The starting design was a minibinder of 91 residues, set against a ketosteroid isomerase homolog from Fontimonas thermophila. Nothing was measured: all structures and effects on binding were computed.

Target sequence: MRVEQLPGAVKPLMDLKLAEHIRISGEPSESADADAVAAVVADFHQALQENYREGVLRLFDPSAVVFESGYAEMLDDYVATHLDADLLFAATVKREVLHSEVSVAGDLAYVLTQAASHGSFEGNRIDLRNTETMLLRRIDGQWKIVHIHWSGHDRTSANR

Starting binder sequence: MIDIEKEAEKYKTPRDQMDYLRKVFKELSKQGKFTKEELRKFYAGFIGPQGYSPISGDMSDEEVRKKVKEMIKFLKEMIKEIEKREKKEKQ

Folding the sequences together gives this model.
């Protein structure tokens, strides 16, 4: 049940779950870690927009797995096939973050993002509400992406 | 000489046929058979990036069947291009 037209119903449910999960937020080291984690996710999308392939790749741990539409791609598969489409998509489709939540627990973090994407992609008009889950680990002193899950709802056509 | 159209027809529904065709694409992609531009066009037309799906879950069987036909045409053309490139490399 998604009732985004009812501002209190969806947001309180999501906020309640995350708030209860992140009860220790506000400690200086965790706040700095949360900022660093958020920066990695922002850098990922900025690198996509800049068509900066190496800028994307350096943010991943080699063991990373990408999920989308019921499919799973190891990082090598993602780099060989999916990444070029993401670069092109980001170049022609404007993304607006609607909501983002960061949670850090030791050397593990996750970022939950809801976004709206608008534009054109390979001749298709894009009007998308998309969700993104990123999992990150601190590895050798740096936060690295180990998992991404993308999903979306295309609003372009009633028959889509 | 695998006829992907005849192999796809062994599946009962258009969505099962699409699943077969996606497996064909993935296998050829893992073998390094496609150029980057061929991969990009395939994703734009049939898979979609970052949560975009050109074949949504609410499409009717008739709409998916149209996409199956487009994908068969696309894959046939790309297989021909792959074979052409491989013959040229052996010369």
């Amino acid at each position: 049940m998604r009732v985004e037209q009812l501002p209190g119903a969806v947001k309180p449910l999501m906020d309640l779950k995350l708030a209860e999960h992140i009860r220790i937020s506000g400690e200086p080291s965790e706040s700095a870690d949360a900022d660093a984690v958020a920066a990695v996710v922002a850098d990922f999308h900025q690198a996509l927009q800049e068509n900066y392939r190496e800028g994307v790749l350096r943010l991943f741990d080699p063991s990373a797995v990408v999920f989308e539409s019921g499919y799973a791609e190891m990082l090598d598969d993602y780099v060989a096939t999916h990444l070029d489409a993401d670069l092109l998509f980001a170049a022609t489709v404007k993304r607006e973050v609607l909501h983002s939540e960061v949670s850090v627990a030791g050397d593990l973090a996750y970022v939950l993002t809801q976004a709206a994407s608008h534009g054109s992609f390979e001749g298709n008009r894009i009007d998308l509400r998309n969700t993104e889950t990123m999992l990150l680990r601190r590895i050798d002193g740096q936060w690295k992406i180990v998992h991404i899950h993308w999903s979306g709802h295309d609003r372009t056509s009633a028959n889509r | 000489m695998i006829d992907i159209e005849k192999e796809a027809e062994k599946y009962k529904t258009p969505r099962d046929q699409m699943d077969y065709l996606r497996k064909v694409f993935k296998e050829l992609s893992k073998q390094g058979k496609f150029t980057k531009e061929e991969l990009r066009k395939f994703y734009a037309g049939f898979i979609g990036p970052q949560g975009y799906s050109p074949i949504s879950g609410d499409m009717s069987d008739e709409e998916v069947r149209k996409k199956v036909k487009e994908m068969i045409k696309f894959l046939k053309e790309m297989i021909k291009e792959i074979e052409k490139r491989e013959k040229k490399e052996k010369q």

The binder met the target with its second and third helices and the loop that followed. From helix 2, R22 hydrogen-bonded to target Y71, and K26 formed a salt bridge with target E73. On helix 3, R40 reached target L88 and E122, Y43 lay against target T81, H82 and A85, and A44 touched target F121 and E122. Loop residues P49 to Y52 covered a largely aromatic patch around target F89, F121 and W150, while S56 and D58 rested against target R160. Each step made one or two swaps in the template, the best binder up to that point.

## Step 1: positions 49 and 50

With P to K at position 49 and Q to H at position 50, the predicted interface was far worse than the template's. P49 had nestled against target A85, D86, F89 and F121, and Q50 against target D86, F89 and W150. The variant could not be placed reliably. A flexible, charged lysine may have suited this patch poorly, although the two swaps were not separated.

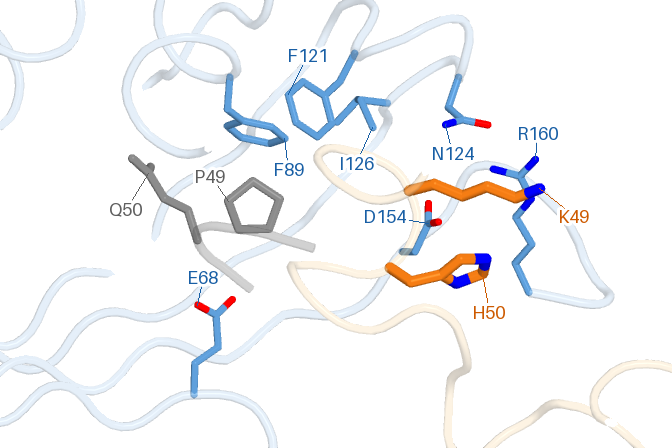
P to K at position 49 and Q to H at position 50, overlaid on the template's pose near target E68, F89 and F121, with old side chains gray, new ones orange and target residues blue. Here and below, any dashes link polar atoms that lie close in one sampled model; only those that persist from model to model count as bonds in the text.

## Step 2: positions 39 and 56

The binder bearing L to Y at position 39 and S to N at position 56 was predicted to engage the target about as tightly as the template. Unlike the leucine, Y39 lay against target T81 and hydrogen-bonded to the backbone of T81 and H82. N56 lost the contact with target R160, and binder Y43 moved its hydrogen bond from target T81 to H82. Gains and losses may have cancelled, and neither swap was kept.

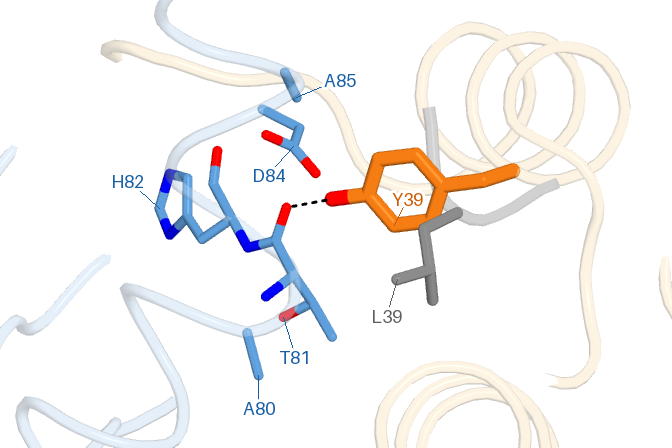
L to Y at position 39, beside target T81 and H82.

## Step 3: positions 50 and 51

After Q to Y at position 50 and G to R at position 51, modelled binding was worse than the template's. Both original residues had hydrogen-bonded through their backbones to target E68, and G51 also to the backbone of target G152. No dependable pose emerged, but so close an approach plausibly left little room for an arginine.

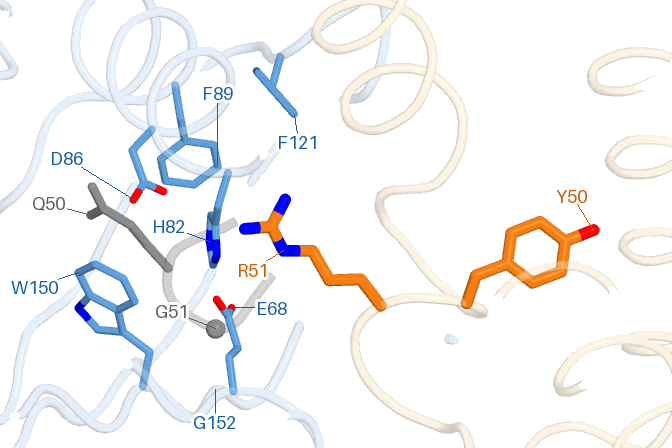
Q to Y at position 50 and G to R at position 51, overlaid on the template's pose near target E68, W150 and G152.

## Step 4: position 50

The interface computed for Q to L at position 50 was roughly equal to the template's. Leucine kept the glutamine's contacts, reached target L48 and added a backbone hydrogen bond to target N130. The pocket evidently accepted a nonpolar side chain, but the extra contacts brought no clear benefit and the template stayed unchanged.

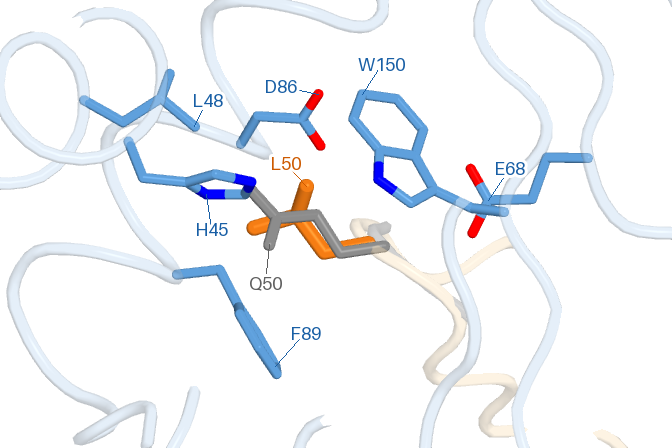
Q to L at position 50, among target L48, F89 and W150.

## Step 5: positions 48 and 58

Carrying G to N at position 48 and D to E at position 58, the binder was expected to hold the target less tightly than the template. G48 had only grazed target E68, and D58 had leaned on target R160. The variant's placement was uncertain, and these modest contacts did not explain the decline. The loop may have needed glycine's backbone freedom.

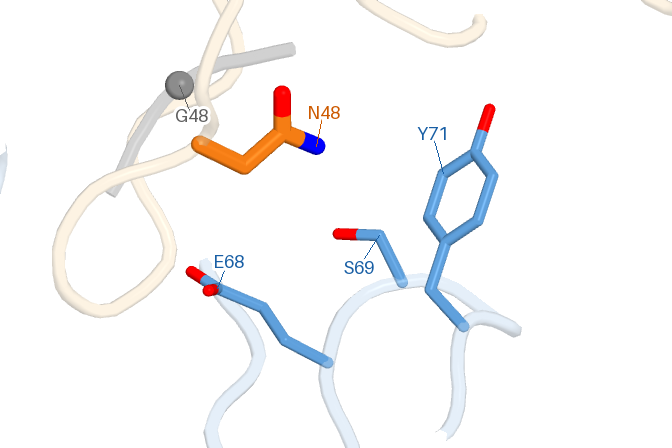
G to N at position 48, near target E68, S69 and Y71.

## Step 6: position 52

Predicted binding after Y to Q at position 52 was far worse than the template's. The tyrosine ring had lain against target F89 and I126, and without it the binder found no convincing pose. This single swap suggested that the two hydrophobic target residues needed a broad surface, which a polar glutamine could not supply.

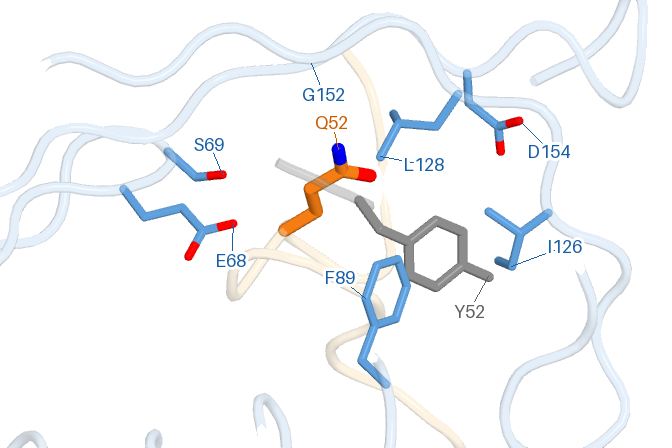
Y to Q at position 52, overlaid on the template's pose near target F89 and I126.

## Step 7: positions 58 and 63

For D to Q at position 58 and E to Q at position 63, the modelled interface was about as good as the template's. D58 had touched target R160 and E63 had brushed target N159, whereas neither glutamine held a lasting contact. These two negative charges therefore seemed dispensable, though the swaps were not adopted.

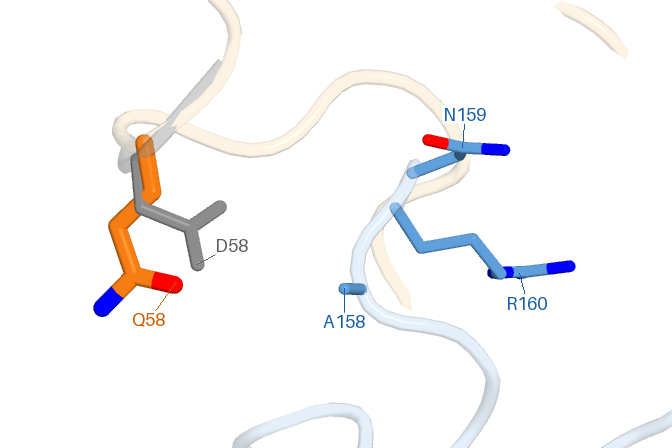
D to Q at position 58, near target N159 and R160.

## Step 8: positions 26 and 29

The binder with K to Y at position 26 and S to D at position 29 was predicted to engage less tightly than the template. K26 had paired with target E73, and S29 had scarcely reached target T81. The new contacts could not be assigned with confidence. Removing a positive charge and adding a negative one may have been unfavorable opposite this acidic part of the target.

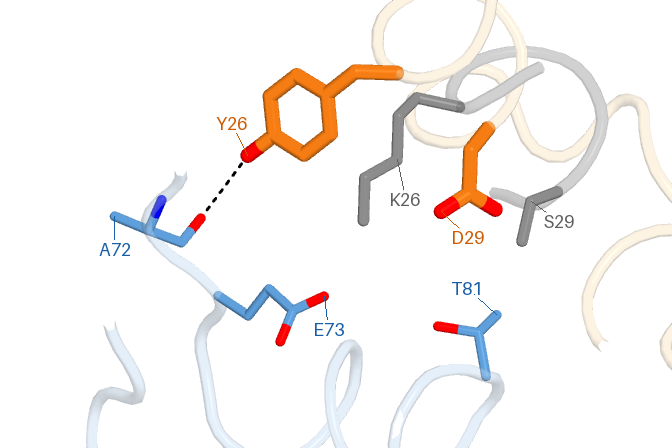
K to Y at position 26 and S to D at position 29, facing target E73 and T81.

## Step 9: positions 44 and 59

Following A to K at position 44 and M to H at position 59, computed binding fell below the template's. A44 had sat against target F121 and E122, while M59 had no stable partner. With no trustworthy pose, one could only infer that lysine was too long or too polar beside target F121, despite the nearby glutamate.

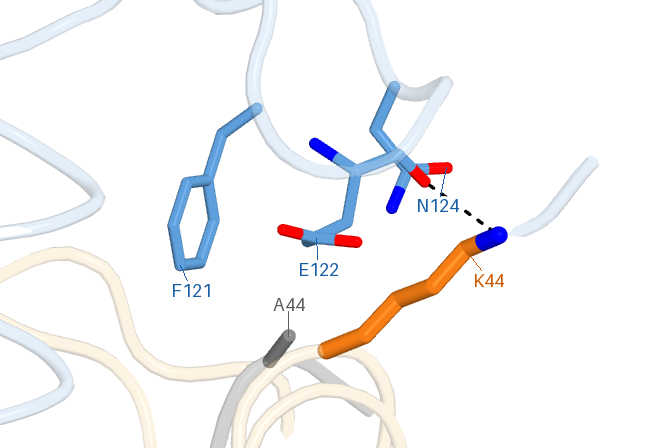
A to K at position 44, beside target F121 and E122.

## Step 10: positions 56 and 58

The interface predicted for S to L at position 56 and D to E at position 58 was poorer than the template's. Both original residues had touched target R160, and the variant's position was unresolved. Each contact had been lost without evident cost in steps 2 and 7, so their loss alone did not account for this result.

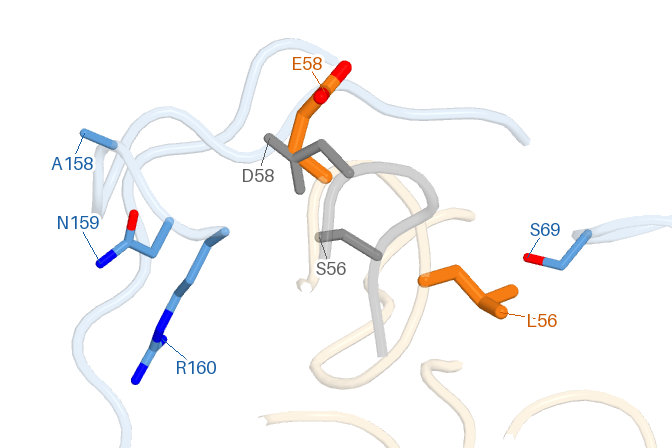
S to L at position 56 and D to E at position 58, overlaid on the template's pose near target N159 and R160.

## Step 11: positions 39 and 50

Bearing L to T at position 39 and Q to M at position 50, the binder was predicted to grip the target more tightly than the template. T39 gained a contact with target T81, as did binder F25, while binder Y43 shifted its hydrogen bond to target H82. M50 retained the glutamine's contacts and extended to target L48. Flexible methionine may have fitted the pocket well, but leucine had reached the same residues without benefit, and neither swap here was tested alone. Both entered the template.

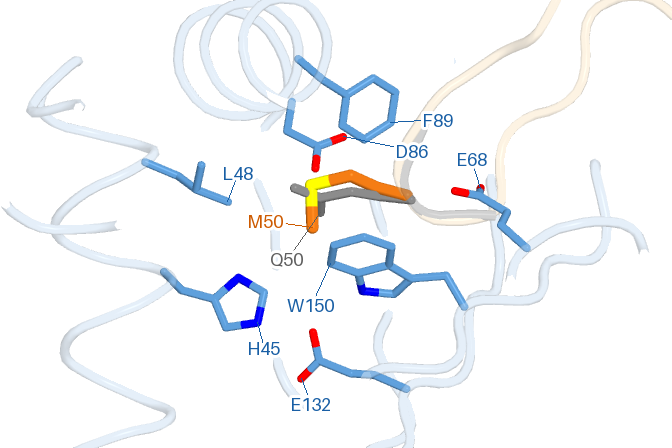
Q to M at position 50, among target L48, D86, F89 and W150.

## Step 12: position 36

Modelled binding after K to R at position 36 was better than the template's. Arginine preserved the salt bridge to target D84 and now lay against target R53, whose like charge had already been near the lysine. Binder K26 also gained a hydrogen bond to target T81. The flat ends of two arginines can stack, especially beside an acidic residue, which may explain the gain. The swap was carried forward.

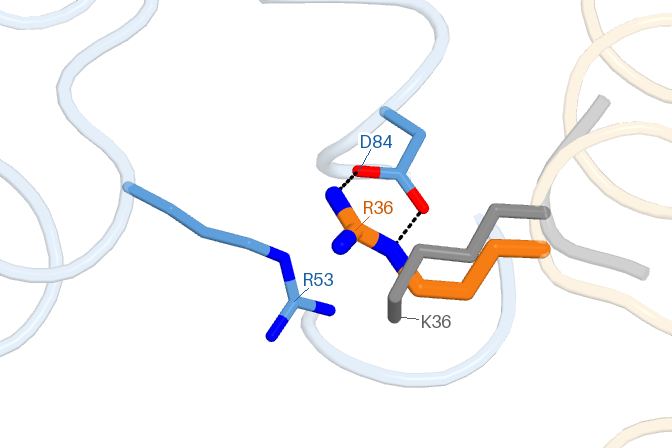
K to R at position 36, beside target R53 and D84.

## Step 13: positions 40 and 44

With R to A at position 40 and A to V at position 44, the computed interface surpassed the template's. A40 still touched target D84 and L88 but gave up the salt bridge to E122. V44 also left target E122, kept F121 and gained A85, L88 and F89. Binder M50 added a backbone hydrogen bond to target N130, while R22 and K26 lost their polar links to target Y71, E73 and T81. Closer hydrophobic packing along helix 3 apparently outweighed those losses, and both swaps were retained.

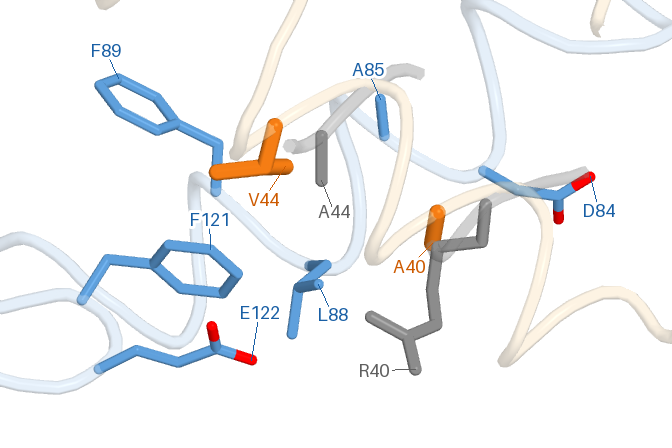
R to A at position 40 and A to V at position 44, against target D84, L88, F89 and F121.

## Step 14: position 40

The binder bearing A to R at position 40 was expected to engage far less tightly than the template. The restored arginine touched target D84 and L88, as alanine had, without recovering its bridge to E122. Binder V44 lost target L88, although K26 and R36 regained salt bridges to target E73 and D84. This reversal showed that alanine mattered once V44 was present, perhaps because a small side chain let helix 3 settle closer.

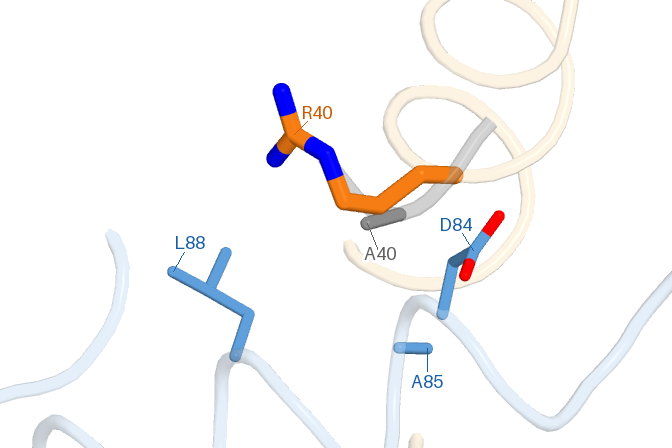
A to R at position 40, near target D84, A85 and L88.

## Step 15: positions 30 and 40

After K to Y at position 30 and A to L at position 40, predicted binding was weaker than the template's. Y30 rested on target D76 and D77 but forfeited the lysine's salt bridge to D77. L40 touched target D84 and A85, and both it and binder V44 lost target L88. Bulk at position 40 again seemed disruptive, though the missing charge could also have contributed.

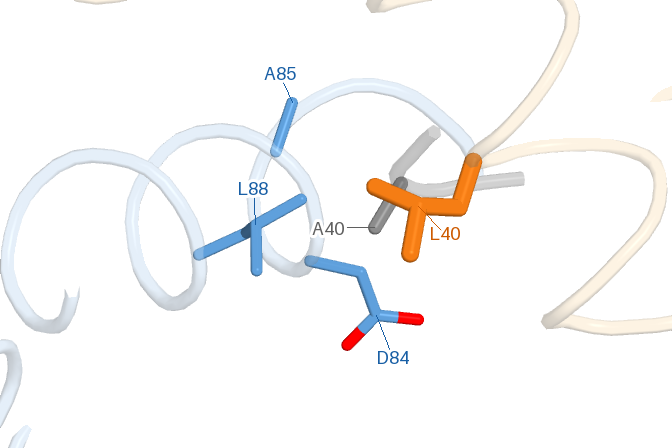
A to L at position 40, near target D84, A85 and L88.

## Step 16: position 41

The interface modelled for K to R at position 41 was on par with the template's. The lysine had only skimmed target L88 and F121, whereas arginine formed a salt bridge with target E122. Such pairs often yield little where water competes for both charges. The swap was not kept.

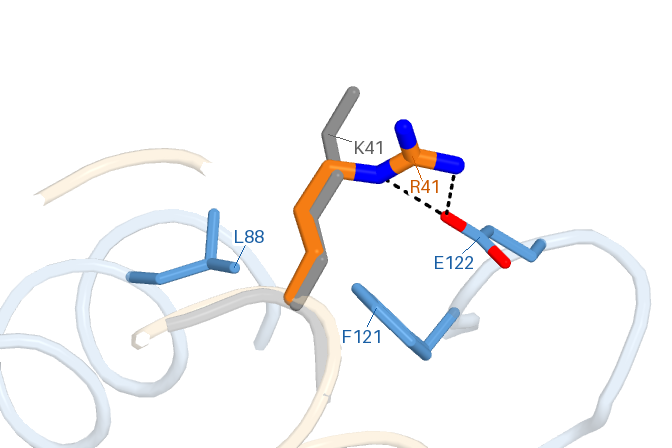
K to R at position 41, near target L88, F121 and E122.

## The resulting design

The best design came from step 13 and was predicted to bind far better than the start. It combined K to R at position 36, L to T at position 39, R to A at position 40, A to V at position 44 and Q to M at position 50.

Final binder sequence: MIDIEKEAEKYKTPRDQMDYLRKVFKELSKQGKFTREETAKFYVGFIGPMGYSPISGDMSDEEVRKKVKEMIKFLKEMIKEIEKREKKEKQ

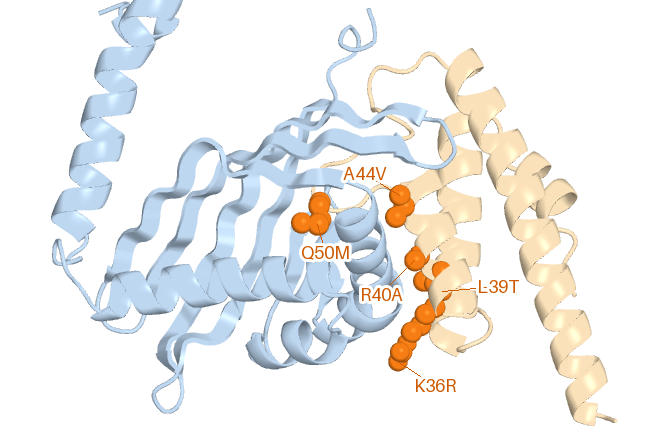
The final complex, with the target pale blue, the binder pale orange and side chains that differ from the start as orange spheres.

The predictions favored an interface carried by helix 3 and the following loop. On the helix, they preferred arginine at 36 beside target R53 and D84, and a small residue at 40 together with a compact hydrophobic one at 44, facing target L88, F89 and F121. Binder T39 and Y43 covered target T81 and H82. In the loop, the favored arrangement had glycines at 48 and 51, proline at 49, methionine at 50 reaching target L48 and W150, and an aromatic ring at 52 against target F89 and I126.

The clearest things to avoid were glutamine in place of that ring and a bulky residue at 40 alongside V44. Paired swaps argued, less directly, against long charged side chains at 44, 49 or 51, and against removing the lysines of helix 2. Extra polar contacts at the rim offered little predicted benefit compared with a close fit to the target's hydrophobic patch.